Target, a DUF3846 domain-containing protein from Microbacterium sp. ASV81: MGQMVRCIVIPRDGNGTPRIQELDGIRDFQKVTGGWLEPIDLPALAVTIWVNEASERDRSRFNSRATALWWFYSTRMHRQRFILGDVVLTGDDNGEVGAEVPDDIIQGMLTPHEFVIQVSLEGDELWRNTPVCFDNIFDAIQWCMLVASTVRPGPGFRITSTV

Starting binder, a nanobody numbered sequentially rather than by an antibody scheme: QVQLQESGGGLVQAGGSLRLSCAASGRTSGTFIMGWFRQAPGTEREFVAAIFWDNGRAYYADSVKGRFTISIDKAKNTVYLQMNSLKPEDTAVYYCAALAASSSGGLEVYWGQGTQVTVSS

In silico complex, binder last:
């Protein structure tokens, strides 16, 4: 029996709740994703997203939350691809399985929070609340991406918790 | 790649109602979020409401919460904005927007042409 690893599963179905799940190695990851695995590293969060290697073939399985997470926190130009299907989120272990998802990621993604988006105007170090609050980080990320894209050299954005 | 067409704007008395529609066409797979923004003369474009494509969750600016309702009909690829209890301050050009992945990669926001809403006192 291998070592169980605490992971977050982000379902493709938008009505499905991201959840903690204990998974035993690559075979369990493959059961979640439905095929051979590809790692996507997000160093800024110290996590890896495990996706189906063939995911770009069927856009009807678009995973908006996983894709938004990837694009918002990525510093590389991987935006020619979508994440399709259910995914597994683990801690970052240089592309290896076995690292547990960090506790602060679990708290930020799965614990009910009130997320407030703050904006800083260009040349201004003062952060101001926007008029919108969110009860989960994924909705906040997607909203930030929409609003940031509507402004030319855009203001800075950050996501904070009020509780 | 995504085309947005607004309709439903017009002139209405304060306290009245209007329903805006935004029909999306083209390659709509890979859409994250759709929403409404508005711009009055001499002001910056401001967020009004947004709805998430995959789960139907909606969020509103404080100034319209309780009066406006955003909804989606995925079968028709159409987003609606029901505007009730309209005030003269709601007078603006209303724009539909969609955040979606483009076929060439990258993140794109697609805009409609805008529809005028005028609320008279």
């Amino acid at each position: 029996m291998g070592q169980m690893v605490r992971c977050i599963v982000i379902p493709r179905d938008g009505n499905g709740t991201p959840r903690i799940q204990e998974l035993d190695g690559i075979r369990d990851f493959q059961k979640v994703t439905g095929g051979w695995l590809e790692p996507i590293d997000l160093p800024a969060l110290a996590v890896t997203i495990w996706v189906n290697e063939a995911s770009e073939r069927d856009r009807s399985r678009f995973n908006s939350r996983a894709t938004a997470l990837w694009w918002f926190y990525s510093t590389r130009m991987h935006r020619q691809r979508f994440i399709l299907g259910d995914v597994v989120l683990t801690g970052d272990d240089n592309g290896e399985v076995g690292a547990e998802v960090p506790d602060d990621i679990i708290q930020g993604m799965l614990t009910p929070h009130e997320f407030v988006i703050q904006v800083s105007l260009e040349g201004d170090e003062l952060w101001r609340n926007t008029p919108v609050c969110f009860d989960n980080i994924f909705d906040a990320i997607q909203w930030c991406m929409l609003v940031a894209s509507t402004v030319r050299p855009g203001p800075g954005f950050r996501i904070t918790s009020t509780v | 790649q995504v085309q947005l067409q607004e309709s439903g704007g017009g002139l209405v008395q304060a306290g009245g109602s209007l329903r805006l529609s935004c029909a999306a066409s083209g390659r709509t797979s890979g859409t994250f979020i759709m929403g409404w923004f508005r711009q009055a003369p001499g002001t910056e474009r401001e967020f009004v409401a947004a709805i998430f494509w995959d789960n139907g969750r909606a969020y509103y600016a404080d100034s319209v919460k309780g009066r406006f309702t955003i909804s989606i009909d995925k079968a028709k690829n159409t987003v609606y904005l029901q505007m009730n209890s309209l005030k003269p301050e709601d007078t603006a050009v209303y724009y539909c927007a969609a955040l979606a992945a483009s076929s060439s990669g990258g993140l794109e926001v697609y805009w409609g042409q805008g529809t005028q809403v005028t609320v008279s006192s």

The site centers on two helical stretches of the target, one carrying Ser64 and Trp71, the other Asp139, Gln142, Trp143 and Leu146. Flanking loops contribute Phe62, Phe82 and Phe134. All structures and binding changes here are computed, not measured. Each variant changes the best binder so far, which I call the template.

Start with Phe32→Leu + Gly106→Arg. In CDR1, Phe32 rests against the target's Phe62, Ser64, Thr67, Ala68, Trp71 and Gln142, while CDR3's Gly106 only grazes its Trp71 and Arg79. The predicted interaction gains strength, so this becomes the template. Leu32 covers less of the patch, but Arg106 now lies against the target's Trp71. Arginine suits aromatic faces, though either change could be responsible.

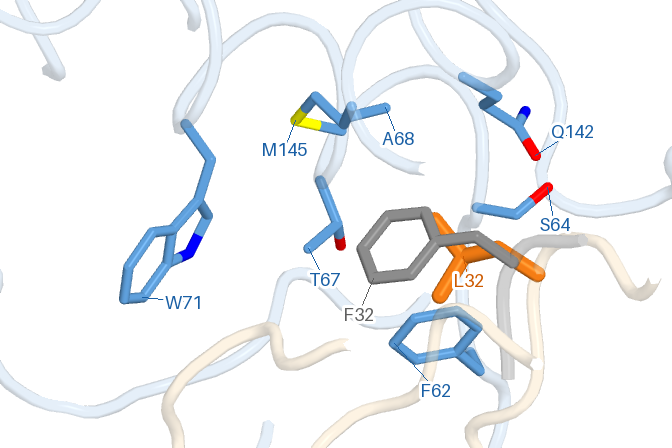
Phe32→Leu by the target's Phe62, Trp71 and Gln142, with the old side chain gray, the new one orange and target residues blue. Throughout, dashed lines are the polar contacts of just the one model drawn; the text counts only contacts that most of the models share.

Ser104→Arg changes a CDR3 residue that only brushes the target's Gln80. With it, the binder is expected to bind about the same, and the template stays. The arginine hardly reaches Gln80 either, suggesting a peripheral position.

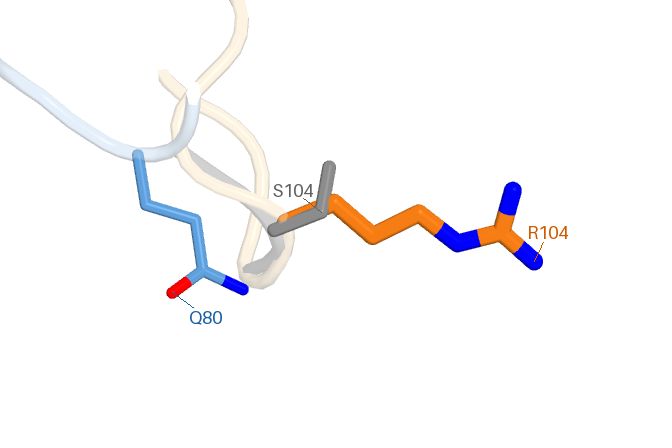
Ser104→Arg beside the target's Gln80.

Arg57→Gln + Tyr59→Arg alters CDR2. Arg57 forms salt bridges with the target's Asp135 and Asp139, while Tyr59 contacts its Phe134 and hydrogen-bonds to Asp139. The pair is predicted to disfavor complex formation strongly and is dropped. Neutral Gln57 makes only faint contact, and the binder's new Arg59 bonds to the target's Cys133 backbone instead of replacing the salt bridges. Lost charge pairing is a plausible cause.

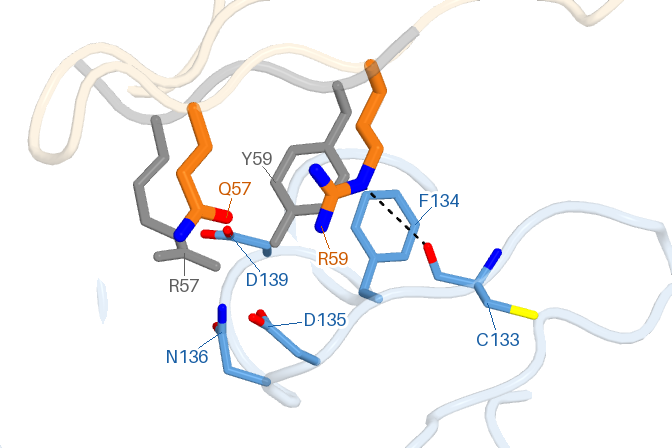
Arg57→Gln + Tyr59→Arg near the target's Cys133, Asp135 and Asp139.

Gly30→Leu adds a side chain in CDR1, where glycine scarcely meets the target's Phe62. Basically, it pushes predicted binding upward, and it joins the template. Leu30 nestles against the target's Arg59, Phe62 and Phe82, probably burying nonpolar surface that glycine leaves uncovered.

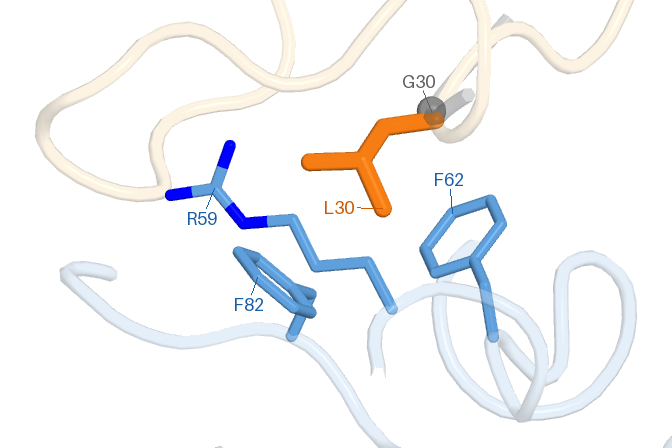
Gly30→Leu with the target's Arg59, Phe62 and Phe82.

Leu30→Gly + Leu32→Phe + Asn55→Ile reverses both CDR1 changes and replaces a CDR2 residue that skims the target's Gly14 and Asn15. Leu30 holds the patch just described, and Leu32 touches the target's Phe62, Ser64, Ala68 and Gln142. Against the template, predicted binding is judged far worse, and the variant is discarded. No reliable binding geometry emerges. Losing Leu30 probably contributes, but the other changes may too.

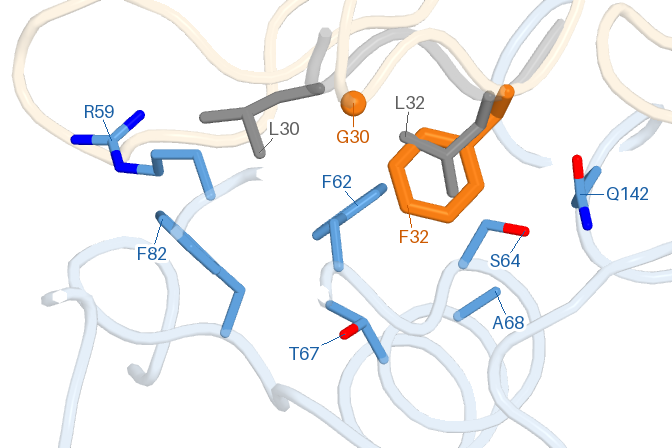
Leu30→Gly + Leu32→Phe around the target's Phe62, Ser64 and Phe82.

Ser104→Asn revisits the serine near the target's Gln80. The modelled interaction keeps roughly the strength of the template, which is retained. Asparagine only grazes the target's Gln80 and Arg81, so this position seems indifferent among the polar residues tried.

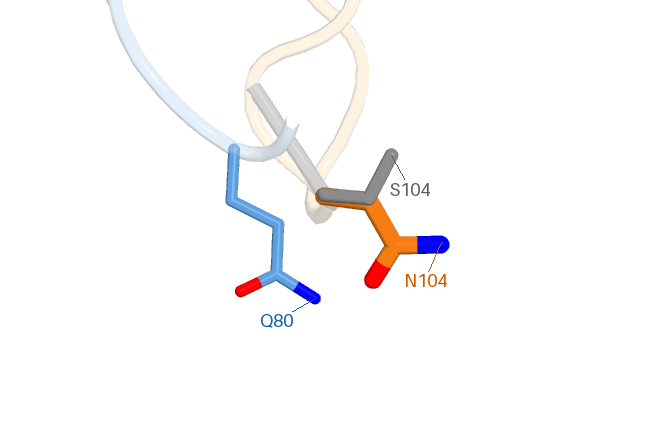
Ser104→Asn beside the target's Gln80.

Next is Ala50→Val + Phe52→Ala + Arg106→Asn. In CDR2, Ala50 lightly touches the target's Trp143 and Leu146, and Phe52 leans on its Asp139 and Gln142. Arg106 sits on the target's Trp71. Given these changes, the binder is predicted to bind worse, so none is kept. Val50 reaches Trp143 and Asn106 still meets Trp71, but Ala52 has no stable contact. The missing ring is my main suspect, though it is not tested alone.

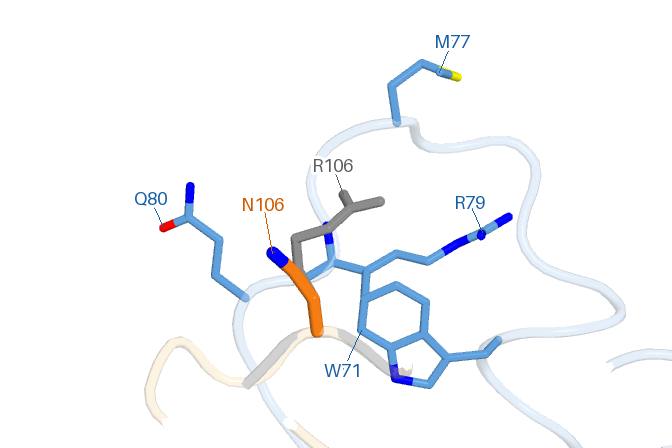
Arg106→Asn near the target's Trp71, Arg79 and Gln80.

Tyr59→Ile replaces the CDR2 ring that contacts the target's Phe134 and hydrogen-bonds to Asp139. It is expected to leave complex formation about unaffected, and the template keeps tyrosine. Ile59 loses the bond but sits against the target's Val132 and Phe134. Nonpolar contact apparently suffices here, which points toward Arg57 in the earlier CDR2 pair, although arginine at binder position 59 could also be harmful.

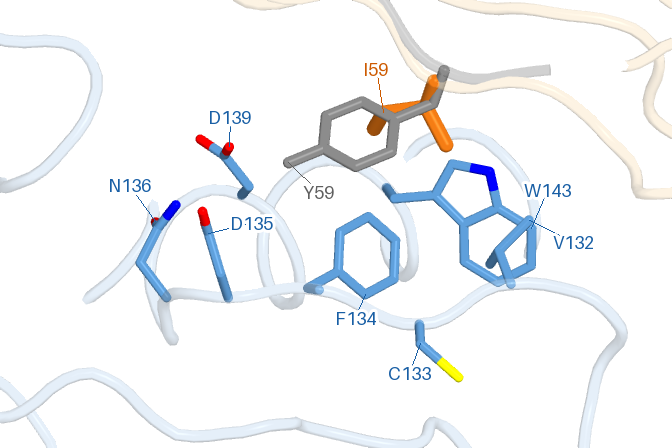
Tyr59→Ile among the target's Val132, Phe134 and Asp139.

Gly105→Asn changes a CDR3 glycine lying loosely along the target's Trp71 and Arg79 through Phe82. Basically, it pushes predicted binding downward and is left out. Asn105 hydrogen-bonds to the target's Arg59 and contacts Gln80 and Phe82, so the added contacts don't explain the loss. Perhaps the loop needs glycine's backbone freedom.

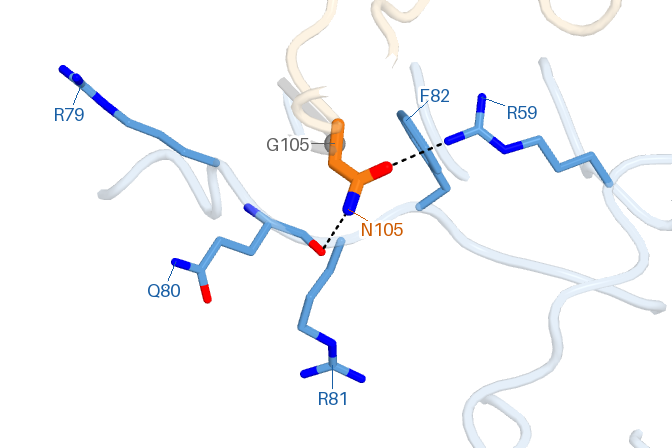
Gly105→Asn near the target's Arg59, Gln80 and Phe82.

In Ile33→Ser + Tyr59→Phe, the CDR1 isoleucine starts against the target's Gln142, Trp143 and Leu146, and the tyrosine against its Phe134 and Asp139. Predicted binding is judged worse than the template's, so both are dropped. Ser33 hardly reaches the helix, while Phe59 contacts the target's Phe134 and Trp143. Since Tyr59→Ile shows the hydroxyl is expendable, the lost bulk at 33 is the likelier cause.

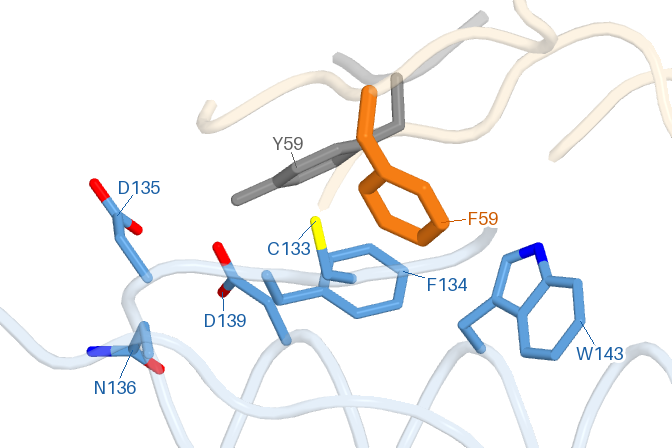
Tyr59→Phe near the target's Phe134, Asp139 and Trp143.

Phe52→Asp + Leu99→Trp changes the ring on the target's Asp139 and Gln142, along with a CDR3 leucine on its Met145. The predicted interaction loses much of its strength, and the template stands. The complex cannot be modelled with confidence. Asp52 might repel the target's Asp139, and tryptophan might crowd the helix, but these are guesses.

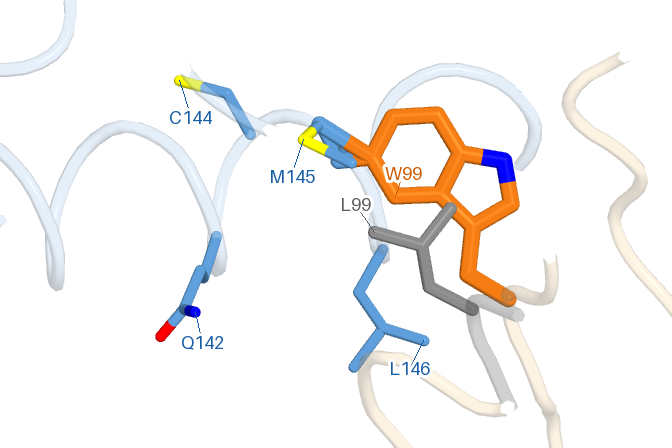
Leu99→Trp by the target's Gln142, Met145 and Leu146.

Now take Leu32→Phe + Arg106→Ser + Leu107→Ile. Leu32 occupies the target's Phe62 patch, Arg106 lies on its Trp71, and CDR3's Leu107 touches its Thr67, Trp71 and Met145. This binder is predicted to bind worse and is not adopted. Phe32 picks up the target's Thr67 while Ile107 loses it, and Ser106 trades Trp71 for a backbone hydrogen bond to Gln80. Poorer coverage around Trp71 may be the cost.

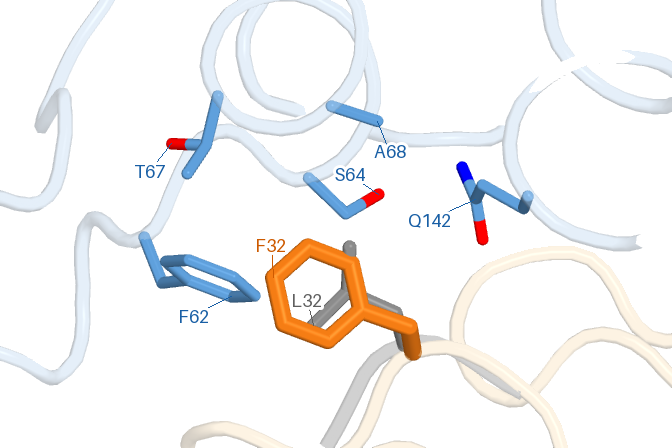
Leu32→Phe with the target's Phe62, Thr67 and Gln142.

Leu32→Ile + Ile33→Phe + Leu107→Ile reshapes three nonpolar contacts, on the target's Phe62, Leu146 and Trp71 respectively, among other residues. The combination is predicted to disfavor complex formation heavily and is set aside. There is no dependable pose to inspect. All three stay hydrophobic, so shape presumably matters, but no single change can be blamed.

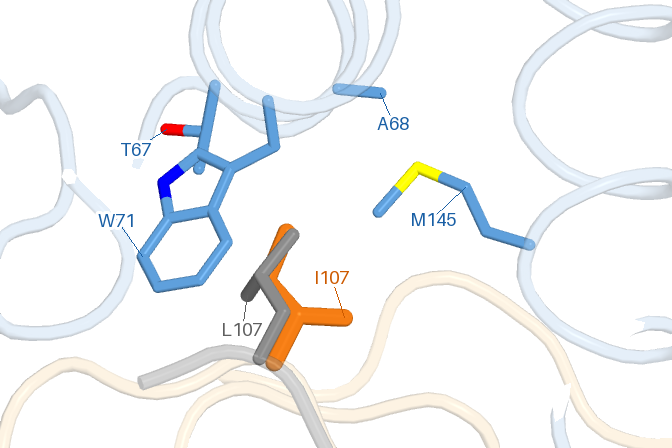
Leu107→Ile by the target's Thr67, Trp71 and Met145.

Thr31→Ile + Leu32→Phe + Asp54→Tyr spans CDR1 and CDR2. Thr31 skims the target's Phe62, Leu32 sits on the same patch, and Asp54 touches the target's Gly14 and hydrogen-bonds to Ser64. Basically, the set pushes predicted binding upward, making it the template. Ile31 remains peripheral, while Phe32 extends to the target's Thr67, Trp71 and Met145. Tyr54 contacts the target's Gly14, Arg65 and Gln142 and hydrogen-bonds to Asp139, which Tyr59 releases. Since Phe32 also appears in variants that fare worse, Tyr54 is a tempting explanation, but it is never isolated.

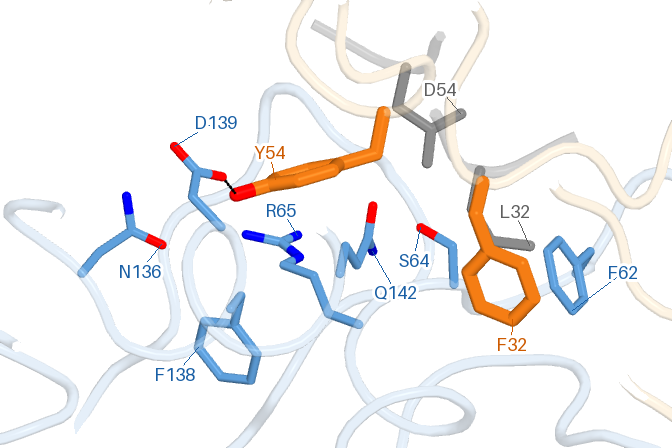
Leu32→Phe + Asp54→Tyr around the target's Phe62, Arg65, Asp139 and Gln142.

Ile33→Pro changes the CDR1 residue now resting on the target's Gln142 and Leu146. Against the template, its predicted binding is judged far worse, so isoleucine stays. Proline touches the same residues, which leaves the size of the loss unexplained by contacts. Its constrained backbone and missing amide hydrogen may disturb the binder's local structure.

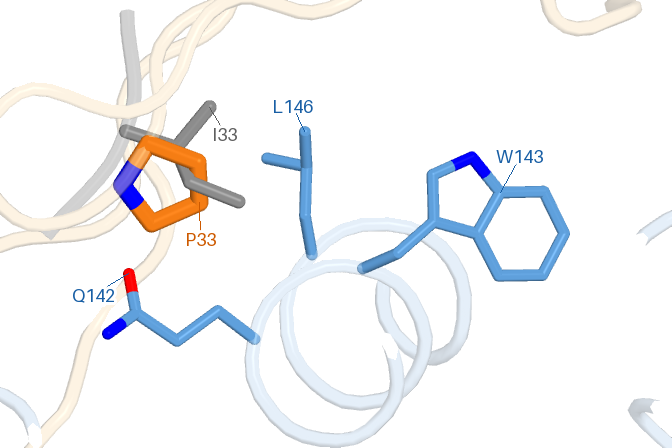
Ile33→Pro near the target's Gln142, Trp143 and Leu146.

The best design carries Gly30→Leu + Thr31→Ile + Asp54→Tyr + Gly106→Arg, with Phe32 restored. It is predicted to bind far better than the start, through a confidently modelled interface: QVQLQESGGGLVQAGGSLRLSCAASGRTSLIFIMGWFRQAPGTEREFVAAIFWYNGRAYYADSVKGRFTISIDKAKNTVYLQMNSLKPEDTAVYYCAALAASSSGRLEVYWGQGTQVTVSS

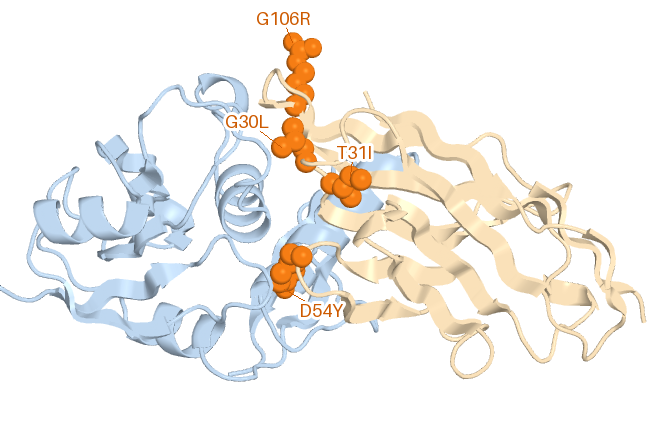
The final complex, with the target pale blue, the binder pale orange and side chains that differ from the start as orange spheres.

For this target, the predictions favor broad nonpolar coverage with charge pairing at the edge. The clearest gain is binder Leu30 on the target's Phe62 and Phe82. The binder's Phe32 or Leu32, Ile33, Leu99 and Leu107 cover the helices, while framework Phe37, Phe47 and Trp111 contact the target's Trp143 to Thr150 stretch. Near the target's Asp135 and Asp139, the favored binder has aromatics at 52 and 54 and arginine at 57, and it keeps Arg106, although this evidence comes from combined changes. Binder position 59 accepts tyrosine or isoleucine, and 104 tolerates the polar residues tried. The predictions argue against proline at 33 and asparagine at 105 and, less directly, against shrinking 33 or 52, removing the charge at 57, or reshaping several nonpolar contacts at once.